Substitutions in a Minibinder Against a Bacterial 3-Hydroxyacyl-ACP Dehydratase

The target was 3-hydroxyacyl-ACP dehydratase from Bacteria, an enzyme of fatty acid synthesis; the sequence used may be one domain of it.

Target sequence: MIRDEIEKTALADIDMSSPDTGSQKFCPAADFIGFNGHFPDYPILPAMLQVLFGVLVSEKILGKKLTLKKLDKAKFMVQIKPEETIAVTSKIIQTAPDKPGTGIKARVIITVAEKKAASMTLLLDPA

The binder was a minibinder of 84 residues.

Starting binder sequence: EEEDEEGEEFVESLDVDGAITIKLYRNKKKNETRLELENKNASTSDDDILEAAKKASAKLEEKKKKDPEKYKDIRPGYLSGPVQ

Predicted structure:
Amino acid sequence: MIRDEIEKTALADIDMSSPDTGSQKFCPAADFIGFNGHFPDYPILPAMLQVLFGVLVSEKILGKKLTLKKLDKAKFMVQIKPEETIAVTSKIIQTAPDKPGTGIKARVIITVAEKKAASMTLLLDPA
Amino acid sequence: EEEDEEGEEFVESLDVDGAITIKLYRNKKKNETRLELENKNASTSDDDILEAAKKASAKLEEKKKKDPEKYKDIRPGYLSGPVQ
Repeated sequence: MIRDEIEKTALADIDMSSPDTGSQKFCPAADFIGFNGHFPDYPILPAMLQVLFGVLVSEKILGKKLTLKKLDKAKFMVQIKPEETIAVTSKIIQTAPDKPGTGIKARVIITVAEKKAASMTLLLDPA
Repeated sequence: EEEDEEGEEFVESLDVDGAITIKLYRNKKKNETRLELENKNASTSDDDILEAAKKASAKLEEKKKKDPEKYKDIRPGYLSGPVQ
């Protein structure tokens, strides 16, 4: 399962800066399954896997399984290569969202060497 | 919030099994990729999301083969990110 593979790349437990905000560091090695075929002589972490890192960290903040319902404002601006340490930070913006939407909203930022590599808004439902 | 002259361009909308829609945008000036995703399924797992991304990437790879100029600045693999 991809979730277990992502968790294997974690360097430490999630670091909670507040009840709603947590950050976890990961270091996907060259043999991380997310680099398979992407790309053979030029490995980079795919955008959709970066989203799944964000979902995982959001689950850890809330202590429950979540389903991704919508991805919004997801921008990818710096390539992430094998052996780079990434910090995945999630801030839970809302746990009882506005109508017409229900569910949880989280803002996620991924950094590499203090540079923002990705940012996204996740709309999540309890699984 | 809207910004005039962002240089962002819609690339493609990709529907997977009538359940997951992925939209891809590209900003050549900033070398950025933007994704949107909507999931209509109630019980979608992380593996299902990843599989949808793989299927969408494969569809976009086929489109790129048919029209290389339209997609020359796009690397579809798992809807990747900025190019080199």

The target site combined a helix (Ala47 to Glu59), a strand edge (Leu66 to Phe76), the N-terminal residues Met1 to Arg3 and a loop from Asn36 to Pro46. Much of it was greasy, with charge supplied by Arg3, Glu59, Lys69, Lys70, Asp72 and Lys75. The starting binder met it with three elements. Its third strand (Glu32 to Asn39) paired backbone to backbone with the target strand, its first helix (from Asp46) lay near target Ile2, Met48 and Leu52, and its C-terminal tail (Arg75 to Gln84) ran along the target loop.

All structures were modelled, and whether a substitution strengthened, weakened or left binding unchanged was likewise computed, not measured. Each step was compared with the baseline, meaning the best design up to that point.

Step 1. N31V/S80Y/P82Y was predicted to give a weaker binder than the baseline, which was kept. Residue 31 lies on strand 3, and both Asn and Val only grazed target Phe76 and Met77. In the tail, Ser80 had rested on Phe39, whereas Tyr80 moved to His38. Pro82 had covered Phe76, Met77 and Val78, with a backbone hydrogen bond to Gln79; Tyr82 lay instead against Ile2, Ile33 and Gly34. One inference is that two bulky rings displaced the tail from a workable path, but the three changes cannot be separated.

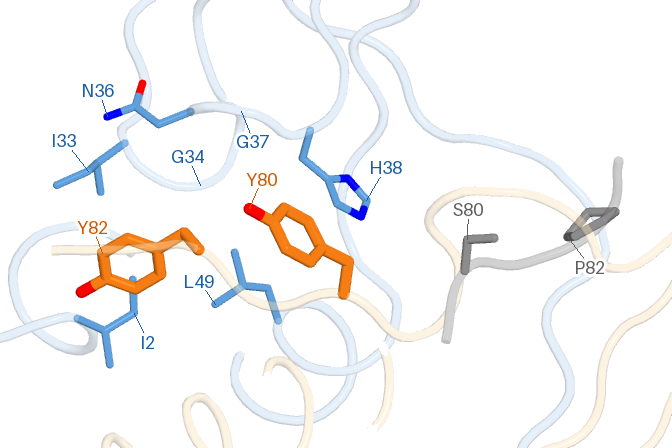
P82Y and S80Y, with the old side chains in gray, the new ones in orange and target residues including Ile2, Ile33, Gly34 and His38 in blue; the old binder is laid onto the new pose. Dashes in these pictures mark polar contacts in a single prediction; some don't hold up in repeat predictions, and the text doesn't count them.

Step 2. A42S seemed not to matter for binding, according to the prediction, and the baseline stayed in place. Residue 42 sits in the loop between strand 3 and helix 1. Ala42 made only slight contact with target Thr67 and Lys69, and Ser42 made only slight contact with Thr67. A small side chain was exchanged for another small one at the margin of the interface, so little change would be expected.

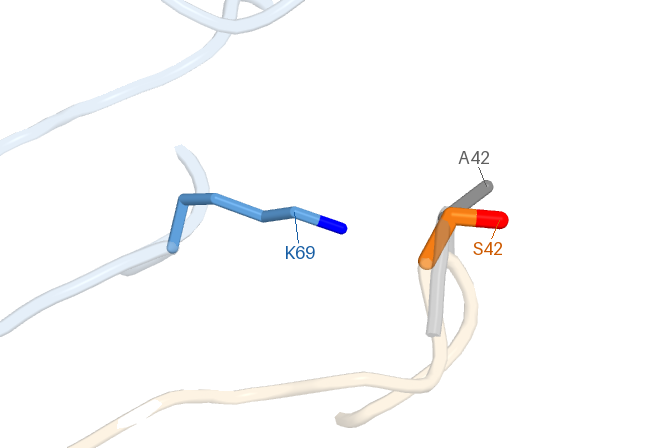
A42S, with target Lys69 drawn.

Step 3. Relative to the baseline, Y78L was computed to make the interaction with the target weaker, and it was not adopted. Tyr78, in the tail, had lain against His38 and Pro46. Leu78 lay against Ala47 and Phe76 and formed a backbone pair with Ala47. Elsewhere, binder Glu32 gained a salt bridge with Lys75, while Asp47 lost its side-chain hydrogen bond to the backbone of Ile2. The loss of an aromatic ring may have outweighed the new contacts, though this is only an inference.

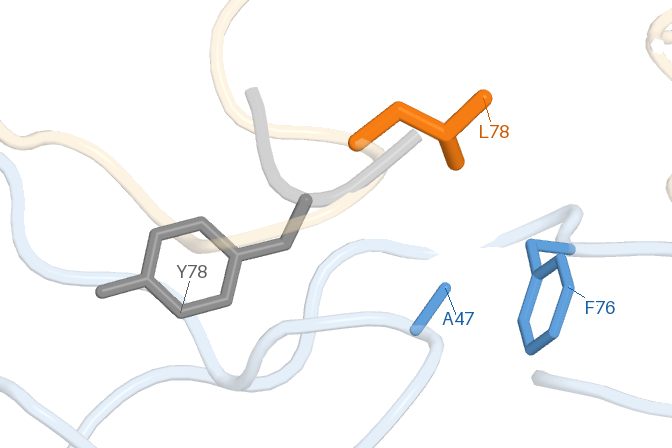
Y78L, with target Ala47 and Phe76 drawn and the old binder laid onto the new pose.

Step 4. The effect of L50W on binding was modelled as favorable, and the substituted design became the new baseline. Residue 50 is on helix 1, facing the target. Leu50 had contacted Ile2 and Leu49; Trp50 kept both and reached Pro46 as well. The larger aromatic surface probably suited this greasy pocket edge. Two neighboring contacts also appeared, from Leu37 to Leu68 and from Leu79 to Met48.

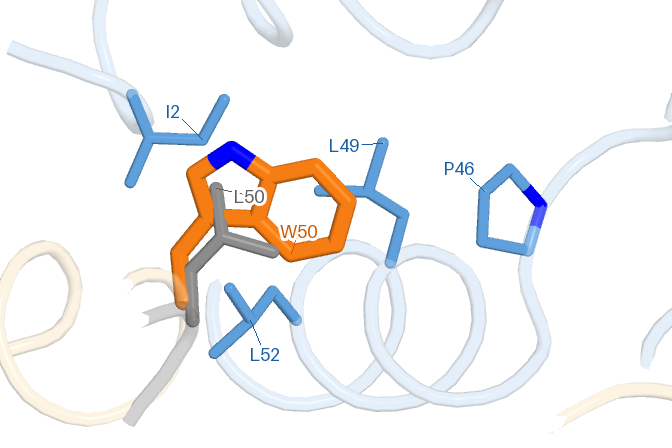
L50W, with target Ile2, Pro46, Leu49 and Leu52 drawn.

Step 5. The binder with L35V/D47S/Q84S was predicted to be much weaker than the baseline, which was retained. On strand 3, Val35 kept the backbone pairing with Ala74 and the contact with Phe76, but exchanged Met48 for Leu71. On helix 1, Asp47 had touched Met1 and bonded through its side chain to the backbone of Ile2; Ser47 only brushed Met1 and Ile2. At the C-terminus, Gln84 lost its hydrogen bond and contact with Tyr42 on becoming Ser. The smaller side chains plausibly gave up useful contact together, but no single one can be blamed.

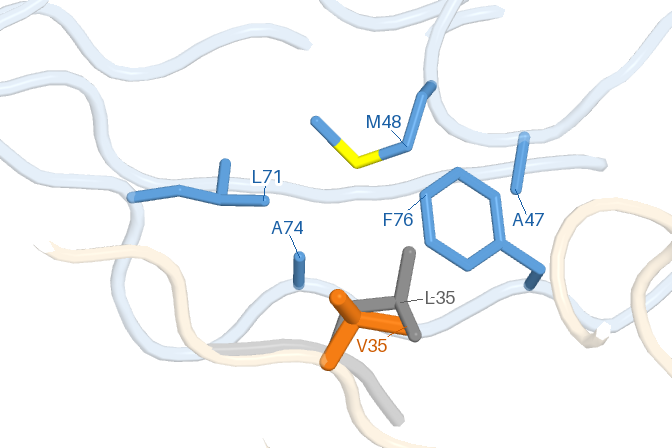
L35V, with target Ala47, Met48, Leu71, Ala74 and Phe76 drawn.

Step 6. L37T seemed to hurt binding in the prediction, and the baseline was unchanged. Leu37, in the middle of strand 3, had covered Met48, Leu68 and Leu71 while pairing backbone to backbone with Leu71. Thr37 kept that pairing, kept Met48 and Leu71, and added a side-chain hydrogen bond to the backbone of Leu71, but it lost Leu68. The inference is that a smaller, more polar side chain filled this greasy patch less well, and that the added hydrogen bond did not compensate.

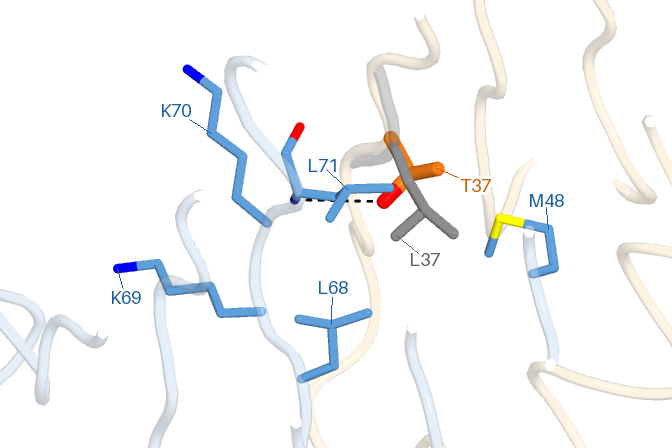
L37T, with target Met48, Leu68, Lys69, Lys70 and Leu71 drawn.

Step 7. Relative to the baseline, E32W/T44S/S80D was computed to make the interaction weaker, and it was set aside. Glu32, on strand 3, had rested on Met77; Trp32 covered both Lys75 and Met77. Residue 44, in the loop before helix 1, stayed lightly against Thr67 as either Thr or Ser. In the tail, Asp80 settled on His38, Phe39 and Ile44, where Ser80 had only grazed Ile44 and Ala47. The substituted positions gained contact overall, so the contacts do not explain the poorer result.

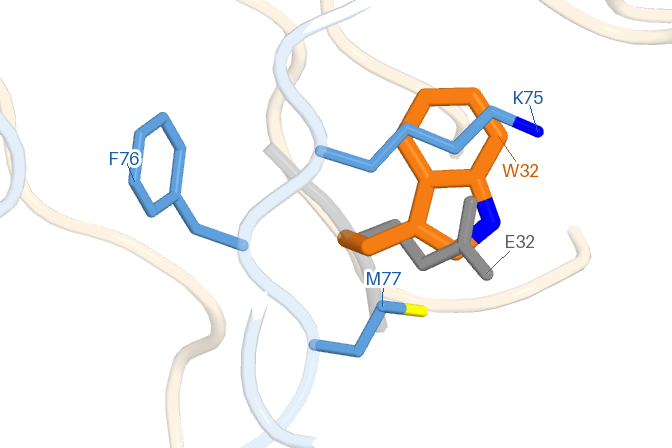
E32W, with target Lys75, Phe76 and Met77 drawn.

Step 8. The modelled effect of D46W on binding was unfavorable, and the baseline stood. Asp46, at the start of helix 1, had formed a salt bridge with Arg3 and touched Leu52, with the like charge of Glu59 nearby. Trp46 spread over Ile2, Arg3, Leu52, Val55, Leu56 and Glu59, and its side chain bonded to the backbone of Leu66. More contact thus came with a weaker prediction. The ring may simply have been too large for the position, but the contacts do not show this directly.

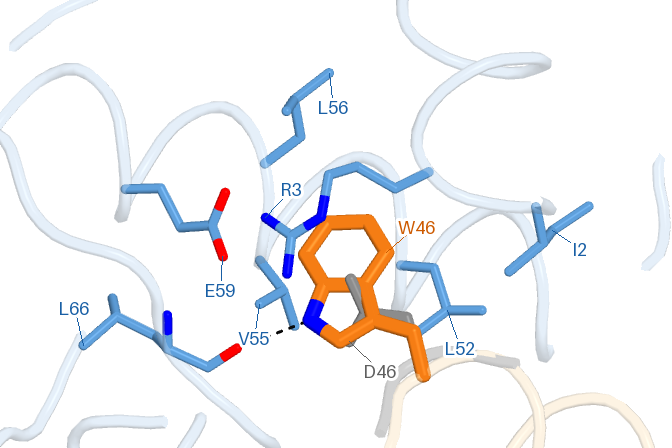
D46W, with target Ile2, Arg3, Leu52, Val55, Leu56, Glu59 and Leu66 drawn.

Step 9. The binder with P82R was predicted to be comparable to the baseline, which was not replaced. Pro82, near the end of the tail, had lain on Phe76 and Met77 and made a backbone hydrogen bond to Gln79. Arg82 held no lasting contact with the target. Since those contacts vanished at no predicted cost, they probably contributed little in this design.

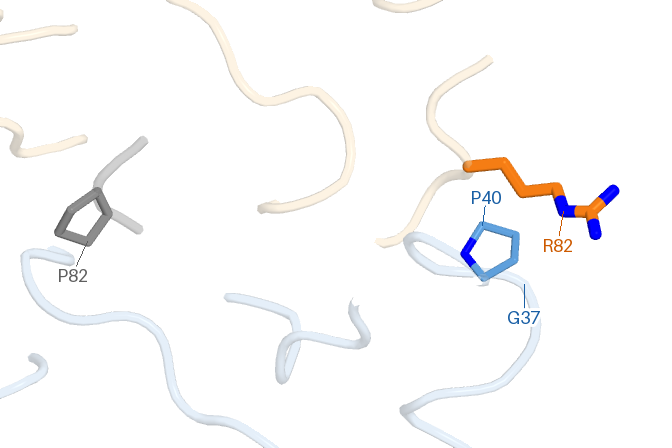
P82R, with target Gly37 and Pro40 drawn and the old binder laid onto the new pose.

Step 10. E36I seemed to hurt binding, as predicted, and was not carried forward. Residue 36 is on strand 3, where Glu36 stood close to the like charge of target Asp72. Ile36 removed that repulsion but touched Lys70, Leu71 and Asp72 only lightly. A greasy side chain with so little to cover is a plausible drawback, and relieving the repulsion was evidently not enough to offset it in the model.

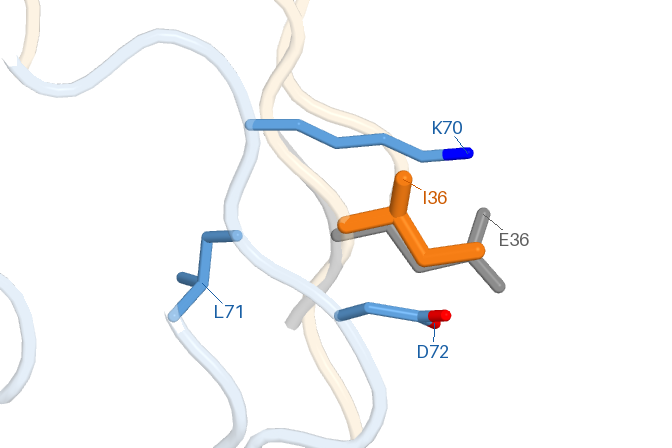
E36I, with target Lys70, Leu71 and Asp72 drawn.

Step 11. Relative to the baseline, D46L/Y78F was computed to make the interaction stronger, and it became the new baseline. Leu46 gave up the salt bridge with Arg3 but still lay against Arg3 and Leu52, and added Val55. Phe78 moved from Pro46 to Ala47 and Phe76, pairing with Ala47 through the backbone, while neighboring Leu79 paired likewise with Met48. A medium-sized greasy side chain plausibly suits Leu52 and Val55 better than an acid does, but the gain cannot be divided between the two substitutions.

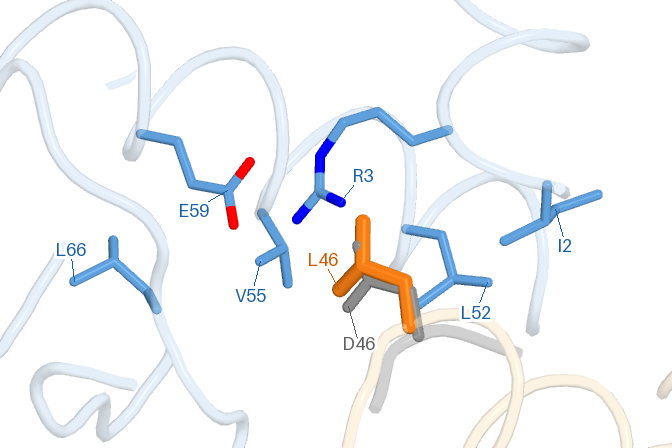
D46L, with target Ile2, Arg3, Leu52, Val55, Glu59 and Leu66 drawn.

Step 12. The modelled effect of E36S/E38M/L79K on binding was strongly unfavorable, and the baseline was kept. On strand 3, Ser36 left the neighborhood of Asp72 and only skimmed Leu71, while Met38 settled on Lys70 where Glu38 had just touched Lys69. In the tail, Lys79 lost the backbone pairing with Met48 and made slight contact with Pro46 and Ala47. Loss of that pairing is a likely contributor, though the three changes were not tested apart.

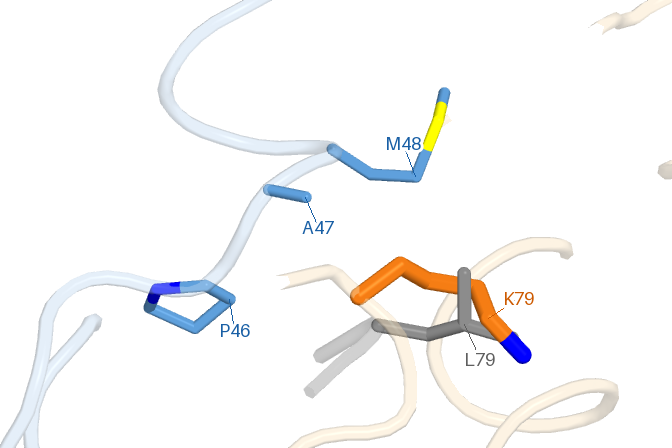
L79K, with target Pro46, Ala47 and Met48 drawn.

Step 13. The binder with L79Y was predicted to be weaker than the baseline, which again stayed. Here position 79 changed alone. Tyr79 also lost the backbone pairing with Met48 and touched Phe39, Pro46 and Ala47 only slightly. Nearby, Phe78 came away from Ala47 and Phe76. The inference is that the bulkier ring disturbed how this stretch of tail settled against the target.

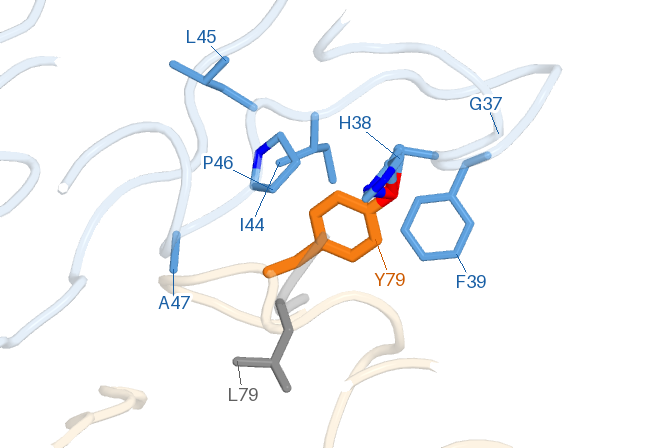
L79Y, with target residues including Phe39, Pro46 and Ala47 drawn and the old binder laid onto the new pose.

Step 14. D47E seemed not to matter for binding, by prediction, and the baseline was left as it was. On helix 1, Glu47 kept the contacts of Asp47 with Met1 and Ile2 and its side-chain hydrogen bond to the backbone of Ile2, and added one to the backbone of Arg3. Both side chains are acids, which probably explains why the exchange was tolerated.

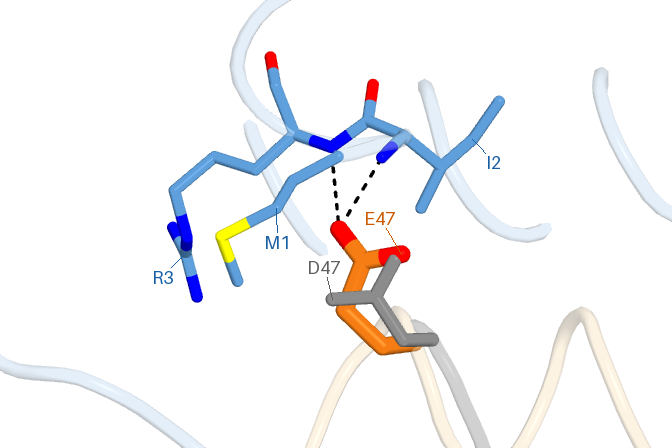
D47E, with target Met1, Ile2 and Arg3 drawn.

Step 15. Relative to the baseline, S80G/P82M/V83Q was computed to make the interaction stronger, and it became the new baseline. All three residues are in the tail. Gly80 touched Pro46 as lightly as Ser80 had, and residue 83 had no lasting target contact as either Val or Gln. Pro82 had rested on Asn36, Gly37 and Phe39; Met82 lay on Gly37, His38 and Phe39. The flexible, greasy Met may have fitted this loop better, but the substitutions were made together and its share is unknown.

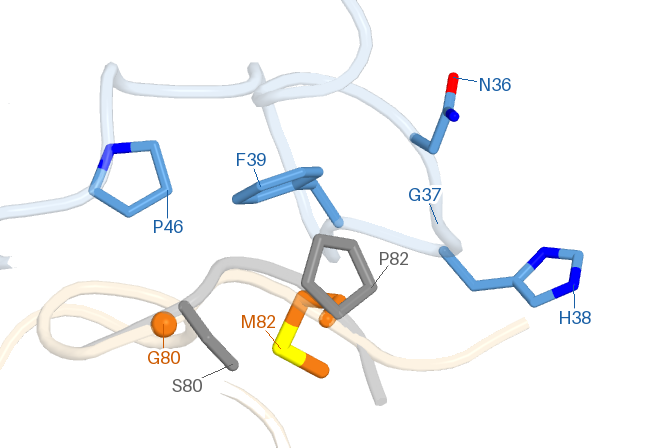
P82M and S80G, with target Asn36, Gly37, His38, Phe39 and Pro46 drawn.

Step 16. The modelled effect of N31L/P76L on binding was strongly unfavorable, and the baseline was retained. Leu31, on strand 3, only grazed Phe76 and Met77, much as Asn31 had grazed Met77. In the tail, Pro76 had rested on Pro40; Leu76 moved to Gln79, and neighboring Arg75 lost its contacts with Ile44 and Gln79. Replacing a rigid proline may have let the tail shift, though the contribution of residue 31 remains open.

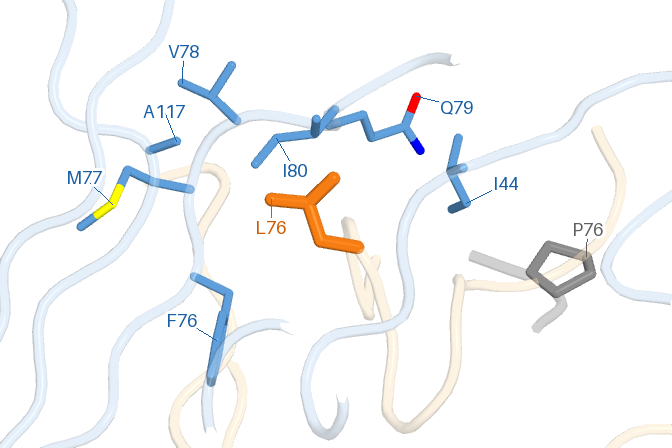
P76L, with target residues including Ile44, Phe76 and Gln79 drawn and the old binder laid onto the new pose.

The best design was therefore the one from step 15, carrying D46L/L50W/Y78F/S80G/P82M/V83Q relative to the start. It was predicted to bind far better than the starting design, with a confidently modelled interface.

Final binder sequence: EEEDEEGEEFVESLDVDGAITIKLYRNKKKNETRLELENKNASTSLDDIWEAAKKASAKLEEKKKKDPEKYKDIRPGFLGGMQQ

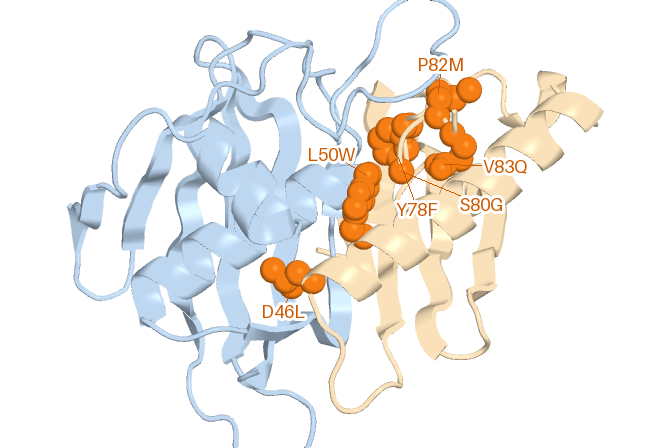
The whole final complex, with the target in pale blue, the binder in pale orange and the side chains that differ from the start shown as orange spheres.

What this target wants from a binder

The predictions favor a binder that pairs a strand with the target's strand edge and covers the greasy surface beside it. On strand 3, they favor Leu at 37, where Thr alone was weaker. Leu at 35 is also the safer choice, although Val was tried only in a group. Glu36 is better kept than replaced by Ile, despite its closeness to Asp72.

On helix 1, the predictions favor a large aromatic residue at 50, against Ile2, Pro46 and Leu49. Position 46 appears to suit a medium-sized greasy residue near Leu52 and Val55: Trp alone was weaker, while Leu was part of a successful pair. Position 47 calls for an acid that can bond to the backbone of Ile2; Asp and Glu were equivalent, and Ser appeared in a much weaker combination.

In the tail, an aromatic residue is favored at 78 and Leu at 79, where Tyr alone was weaker and Lys belonged to a much weaker group. Position 82 is more permissive, since Arg was neutral and Met belonged to an improved group, although Tyr belonged to a weaker one. Small residues suffice at 42.

The predictions advise against bulky or charged replacements at 79 and against trading the greasy center of strand 3 for smaller or more polar side chains. Greasy residues at 31 and loss of Pro76 also look unwise, but only from combined substitutions. Finally, added contact was not a reliable guide: Trp46 touched more of the target and was still predicted to bind less well.